# Engineering a nanobody against a Clostridioides difficile helix-turn-helix protein

The target is a helix-turn-helix domain-containing protein from Clostridioides difficile, possibly represented here by a single domain. The site lies across helices and adjoining loops that present both charged and nonpolar side chains.

Target sequence: MATFGERFKFLRTEMNLTQDELVEKFNKVYLTSFNKSTISQYENNKRKPEINILENWADFFDVSIDYLLGRTLVRNHITTDEISKIIKSYESLPKEAQEHINSYIEFLVDRYKK

Starting nanobody: QVQLQESGGGLVQAGGSLRLSCAASGSDLSRYANGWYRQAPGKLRELVAAITKRARTNYADSVKGRFTISRDNAKNTVYLQMNSLKAEDTAVYYCNANDIGRPVDEEYWGQGTQVTVSS

Here is the predicted structure of the unmutated complex.
């Protein structure tokens, strides 16, 4: 699994932002006054934000706190309600339709893999 | 694209209240970070309140405890409740939608609504 610093840097570079640009965008929305040095310390695992600031960074990057901390590869999870609706619809179909759906899901997963 | 239209501005006496509305069309506001900015004559535009995609709110120190930002996803509208208004709150207020958490940033602004606080 990635470290916090590795994941933080990955998310920043994915946005094509310098450390200065990133911190400027963050400060503007969350009304904080962090600087480039803070971002550098995060990315080098020299510093971790306090929990409330960590929550803001997860919100800013639109990822879970667990993803940001490097504990999972999954950015966000489908909600339980969404999963329940999908399962309910699938279960209401005849077996042959379910098998067709299963095959199509595997096709799409293969098609959209990196 | 997103179209934003502010309403609810006007003249109010100090100590009074106003509620600004920002109606959106073209896309769901919940996809964006939303903010209320203000600009007084001769001053730079400043953020006064923000609500993020996950509905976290942030306020400038000058308005904390007096202003409340909220979002109604069903009406696709962001609100700014302004209480205990002061003369220094006089400004044009702008609604903003910004997709700052994605590789392609998109930012949309309303036309602004004047708020004037008389003493």
């Amino acid at each position: 699994m990635a470290t916090f610093g590795e994941r933080f840097k990955f998310l920043r570079t994915e946005m094509n932002l310098t450390q200065d640009e990133l911190v400027e965008k963050f400060n503007k929305v969350y009304l904080t006054s962090f600087n480039k040095s803070t971002i550098s310390q995060y990315e080098n695992n020299k510093r971790k934000p306090e929990i409330n600031i960590l929550e803001n960074w997860a919100d800013f990057f639109d990822v879970s706190i667990d993803y940001l901390l490097g504990r999972t590869l999954v950015r966000n999870h489908i909600t339980t309600d969404e999963i329940s609706k999908i399962i309910k619809s699938y279960e209401s179909l005849p077996k042959e339709a379910q098998e067709h759906i299963n095959s199509y899901i595997e096709f799409l997963v293969d098609r959209y893999k990196k | 694209q997103v179209q934003l239209q502010e309403s609810g501005g006007g003249l109010v006496q100090a100590g009074g209240s106003l509620r600004l509305s920002c109606a959106a069309s073209g896309s769901d506001l919940s996809r964006y970070a939303n903010g209320w900015y203000r600009q007084a004559p001769g001053k730079l535009r400043e953020l006064v309140a923000a609500i993020t995609k996950r509905a976290r709110t942030n306020y400038a120190d000058s308005v904390k405890g007096r202003f409340t930002i909220s979002r109604d996803n069903a009406k696709n509208t962001v609100y700014l409740q302004m209480n205990s208004l002061k003369a220094e709150d006089t400004a044009v207020y702008y609604c903003n939608a910004n997709d700052i958490g994605r590789p392609v940033d998109e930012e949309y602004w309303g036309q602004g609504t004047q708020v004037t606080v008389s003493s």

All structures and binding effects described here are computed, and none is measured. Numbering is sequential along each chain and follows no antibody convention. Each step makes replacements in the incumbent, the best design so far, and is judged against it. The starting nanobody cannot be placed confidently on the target, so its contacts are unknown.

## Step 1: T52L/Y59E/R102Q/D105H

Two replacements fall in CDR2 and two in CDR3, at positions without known partners. The variant is classified as affinity-reducing in the prediction. Its placement remains uncertain, so contacts offer no explanation, and it is discarded.

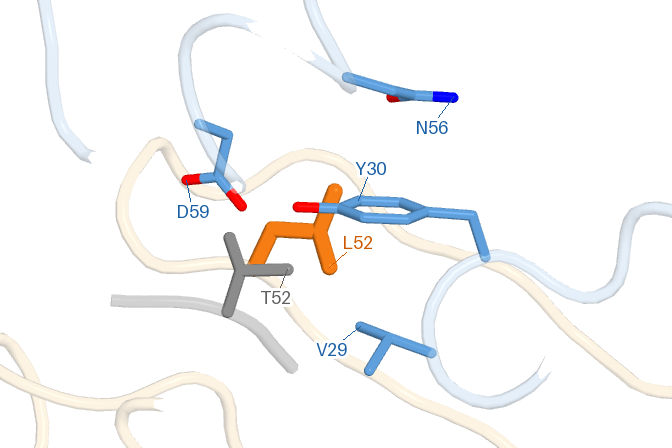
T52L is shown with target V29, Y30, N56 and D59, with the old side chain gray, the new one orange and target residues blue. These views use one predicted model apiece and draw its polar contacts as dashes; only those that persist from model to model count as bonds in the text.

## Step 2: T52L/K53R/R54F/D105G

Three consecutive polar CDR2 residues change, two becoming hydrophobic, while CDR3 loses an aspartate. The expectation is that this combination weakens binding. Again no reliable pose emerges, and the starting design stays.

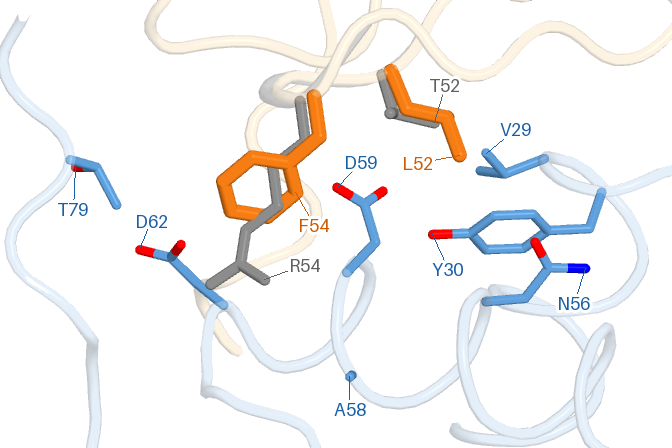
R54F and T52L are shown with target V29, Y30, N56, D59 and D62.

## Step 3: A50S/K53D/R54H/R102K

These replacements shift CDR2 toward negative charge and exchange one basic residue for another in CDR3. The computed verdict is destabilizing for binding. With neither design securely positioned, the cause is unresolved, and nothing is kept.

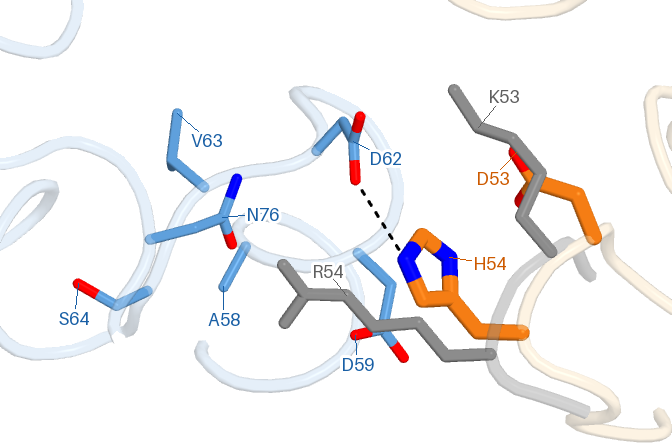
R54H and K53D are shown with target D59, D62, V63 and N76.

## Step 4: R56H/Y59M/G101V/D105W

CDR2 gives up an arginine and a tyrosine, and CDR3 acquires hydrophobic bulk, all at positions with undefined contacts. The set is predicted to reduce affinity. It yields no dependable interface to interpret and is dropped.

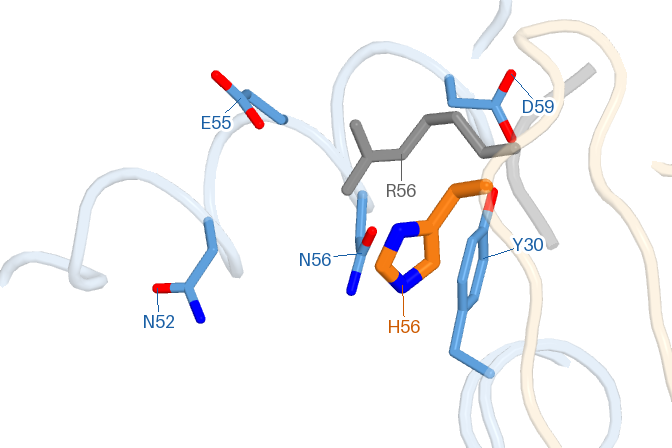
R56H is shown with target Y30, N52, E55, N56 and D59.

## Step 5: A33V

A CDR1 alanine with no established partner gains two methyl groups. This replacement is expected to strengthen binding. The nanobody now adopts a defined pose, with its V33 resting against target V29. The larger nonpolar side chain probably reaches a surface that alanine covers poorly. Because it is the only change, A33V earns the credit, and this variant becomes the incumbent.

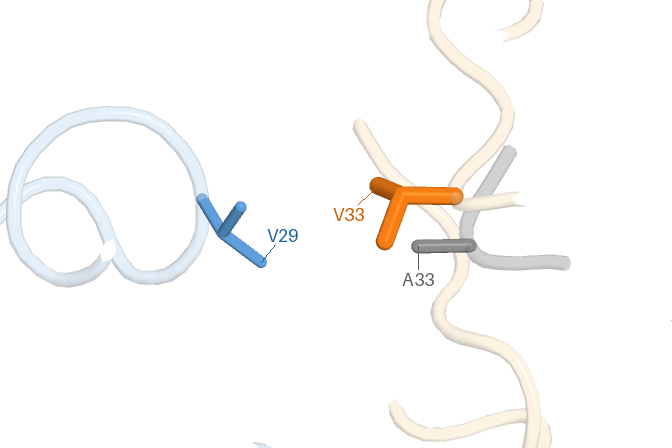
A33V is shown with target V29.

## Step 6: R54I/N58F

In CDR2, R54 lies against target D59, D62 and V63. It forms a salt bridge with D62 and hydrogen bonds to N76 and the backbone of D62 and V63. The binder's N58 touches target Y30 and hydrogen-bonds to the V29 backbone.

The modelled verdict is strongly destabilizing for binding, and the pose becomes uncertain. Isoleucine cannot reproduce arginine's polar bonds, and phenylalanine may be too bulky, but their effects are not separated. Both are rejected.

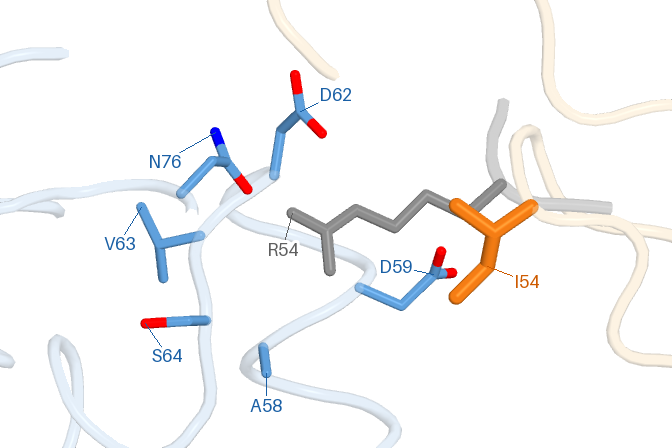
R54I is shown with target D59, D62, V63 and N76.

## Step 7: T52D

The binder's T52, in CDR2, sits against target Y30 and D59 and hydrogen-bonds to the latter. The prediction classes T52D as sharply affinity-reducing, with no trustworthy pose remaining. The likely cause is that a hydroxyl donor gives way to a carboxylate, which would repel target D59. Threonine stays.

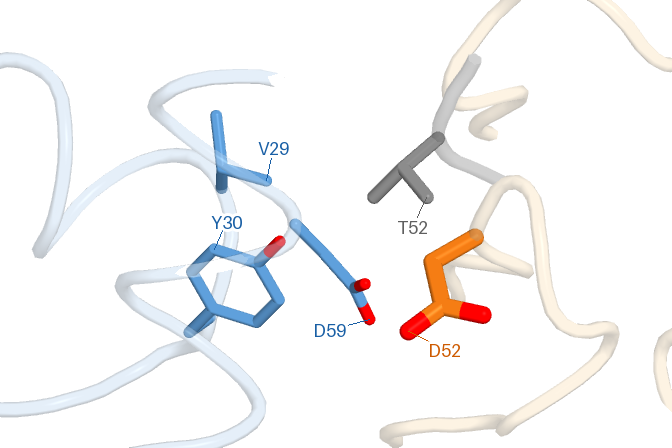
T52D is shown with target V29, Y30 and D59.

## Step 8: R56K/N58I

The CDR2 residue R56 forms a salt bridge with target E55, hydrogen-bonds to target N56 and touches D59. The binder's N58 contacts target Y30 and the V29 backbone.

Together the replacements are expected to strengthen binding, and both are carried forward. K56 retains the contacts with target N56 and D59 but lacks the salt bridge. I58 trades the backbone hydrogen bond for packing against target Y30 and L31, while the binder's R54 loses its bond to the V63 backbone. Better hydrophobic coverage may outweigh these polar losses, although neither replacement is tested alone.

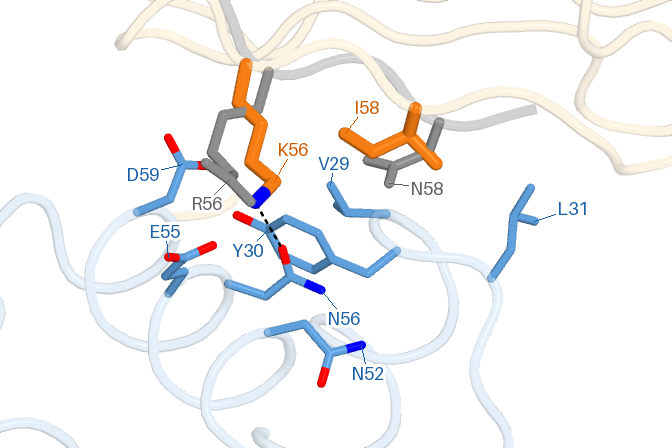
R56K and N58I are shown with target V29, Y30, L31, E55, N56 and D59.

## Step 9: V33S/K56S/Y59D/V104L

The binder's V33 covers target V29, and K56 engages target N56 and D59. Its Y59 (CDR2) and V104 (CDR3) only graze target L31 and K25, respectively.

The computed verdict is severely destabilizing for binding, and the nanobody can no longer be positioned reliably. The serines plausibly sacrifice nonpolar packing and lysine's reach, but any of the four changes could contribute. The incumbent stands.

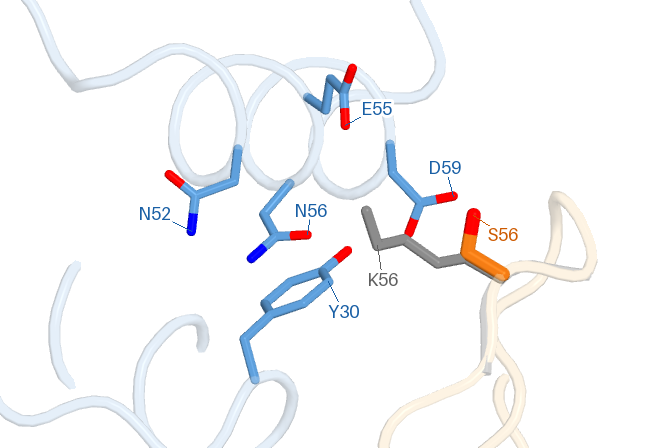
K56S, with the variant laid onto the earlier design's pose, is shown with target Y30, E55, N56 and D59.

## Step 10: N98Y/I100T

Within CDR3, N98 makes marginal contact with target K28, whereas I100 lies against target K25, V29 and F60. The pair is classified as affinity-enhancing in the model and enters the incumbent.

Y98 now packs against K28 and V29, while T100 retains only F60. An aromatic ring suits both valine and the aliphatic stem of lysine, which may compensate for the smaller reach of threonine.

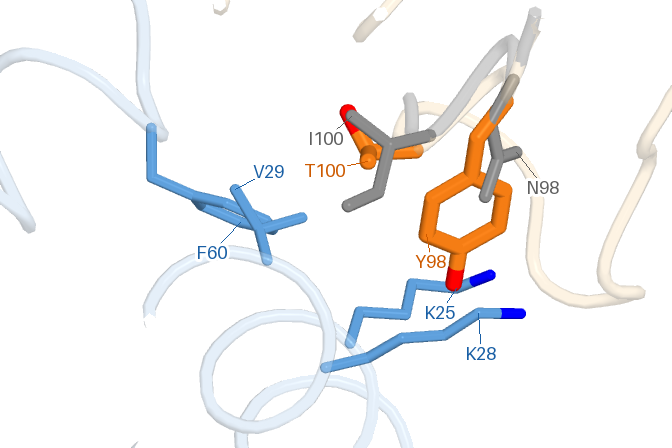
I100T and N98Y are shown with target K25, K28, V29 and F60.

## Step 11: T52Y/R54K/P103Y/V104D

In CDR2, T52 contacts target Y30 and D59, and R54 engages D59, D62 and N76. In CDR3, P103 rests on target N16 and L17, and V104 brushes K25.

This combination is expected to weaken binding greatly, and it leaves no convincing pose. Tyrosine may crowd the space occupied by threonine, and removing proline may loosen the loop, though neither explanation is isolated. The variant is discarded.

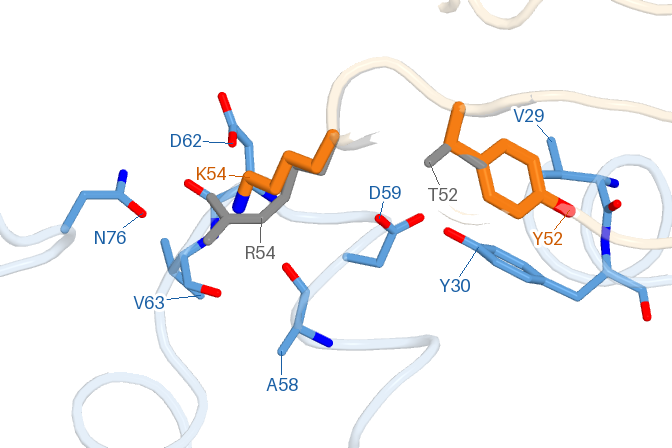
R54K and T52Y, with the variant laid onto the earlier design's pose, are shown with target Y30, D59, D62 and N76.

## Step 12: T100I/V104G/E106N/E107Q

All four positions belong to CDR3. T100 touches target F60, V104 skims K25, E106 has no consistent partner, and E107 forms a salt bridge with K28. The predicted verdict is stabilizing for binding, making this the incumbent.

The restored I100 packs on F60, and G104 hydrogen-bonds to K25 through its backbone. N106 remains unengaged, Q107 keeps only a light contact with K28, and the binder's D105 loses its salt bridge to K25. Glycine may let the loop settle more favorably, and isoleucine may suit the aromatic ring better, but the gain belongs to the set.

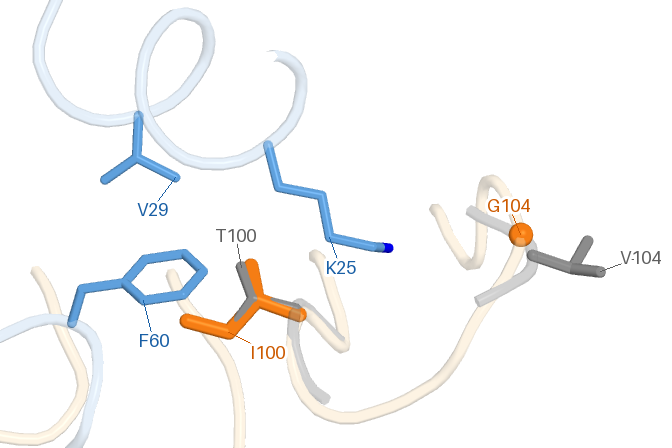
T100I and V104G are shown with target K25, V29 and F60.

## Step 13: I58T/G101R/R102G/Q107E

The binder's I58 covers target Y30 and L31. In CDR3, G101 and Q107 lightly touch target M15 and K28, respectively, and the R102 backbone hydrogen-bonds to K25. The prediction is affinity-neutral, so the incumbent stays.

T58, R101 and G102 preserve their predecessors' contacts, and E107 recovers the K28 salt bridge. Elsewhere, the binder's K53 pairs with target D62, and R54 regains its packing and backbone bond with V63. These additions bring no clear benefit, perhaps because exposed charges are already well satisfied by water.

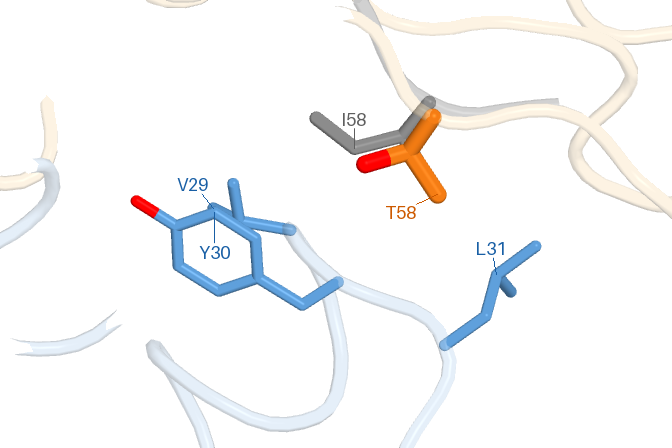
I58T is shown with target V29, Y30 and L31.

## Step 14: R54L

R54 packs against target D59 and D62, with a salt bridge to D62 and a hydrogen bond to N76. Leucine here is expected to weaken binding. It keeps the packing but loses both polar interactions, suggesting that bulk alone is insufficient beside this acidic patch. Arginine is retained.

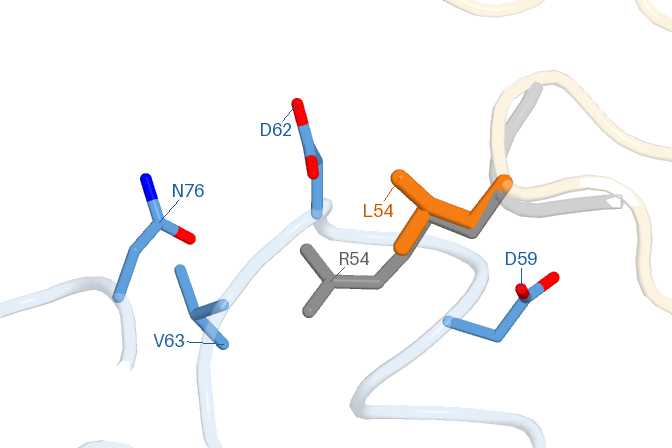
R54L is shown with target D59, D62, V63 and N76.

## Step 15: G101R/R102G

This pair moves an arginine one position along CDR3, where G101 grazes target M15 and the R102 backbone bonds to K25. The modelled verdict is neutral for binding, and the swap is not adopted. Both contacts persist, although the binder's P103 slips off target L17. A main-chain hydrogen bond needs no particular side chain, which probably explains the tolerance at position 102.

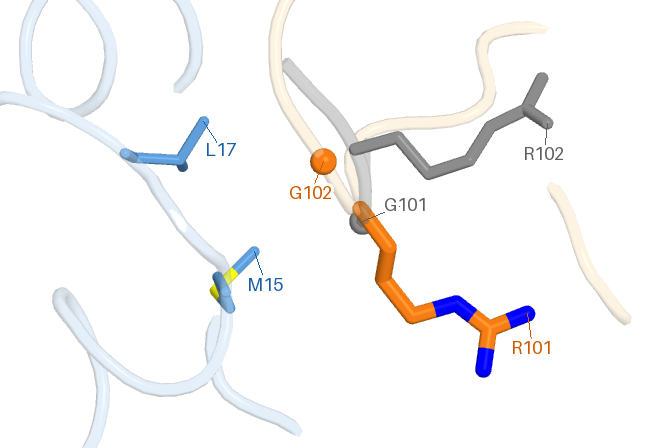
R102G and G101R are shown with target M15 and L17.

## Step 16: R54K

Lysine replaces the arginine that contacts target D59, D62 and N76. The replacement is classified as affinity-neutral in the prediction, leaving the incumbent in place.

K54 preserves the packing, the D62 salt bridge and the N76 hydrogen bond, and adds a bond to the V63 backbone. Comparison with leucine suggests that a long, positive hydrogen-bond donor is what matters. It also points to the other replacements as the likelier cause of the loss in step 11.

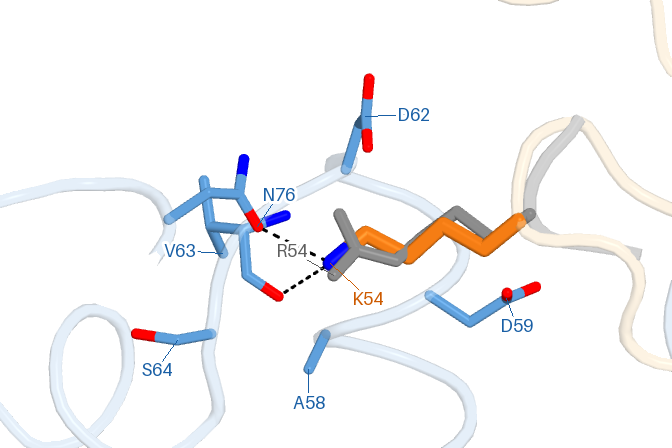
R54K is shown with target D59, D62, V63 and N76.

## The resulting design

The best design comes from step 12 and carries A33V/R56K/N58I/N98Y/V104G/E106N/E107Q relative to the start. It is predicted to bind far better than the starting nanobody, with a confidently modelled interface.

Final sequence: QVQLQESGGGLVQAGGSLRLSCAASGSDLSRYVNGWYRQAPGKLRELVAAITKRAKTIYADSVKGRFTISRDNAKNTVYLQMNSLKAEDTAVYYCNAYDIGRPGDNQYWGQGTQVTVSS

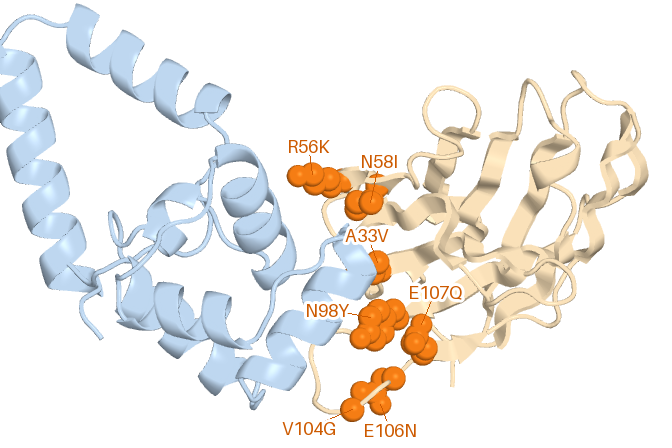
The final complex shows the target in pale blue and the binder in pale orange, with side chains that differ from the start as orange spheres.

## What this target wants from a binder

The predictions favor nonpolar coverage of target V29, Y30 and L31, supplied by the binder's V33, I58, Y98 and framework L47. Valine at position 33 has the most direct support, while threonine appears tolerable at 58 in the combination tested.

Facing target D59 and D62, they favor hydrogen-bond donors and positive charge in CDR2: a compact hydroxyl at binder position 52, arginine or lysine at 54, and lysine at 56, reaching target N56.

In CDR3, the favored arrangement places I100 against target F60 and P103 against N16 and L17. The backbones of binder residues 102 and 104 bond to target K25, and D105 pairs with K28.

The predictions disfavor an acid at binder position 52 and a hydrophobic residue in place of the charge at 54. Bulky residues at 52 also appear unpromising, though they are tested only in combination. Additional salt bridges do not by themselves ensure stronger predicted binding.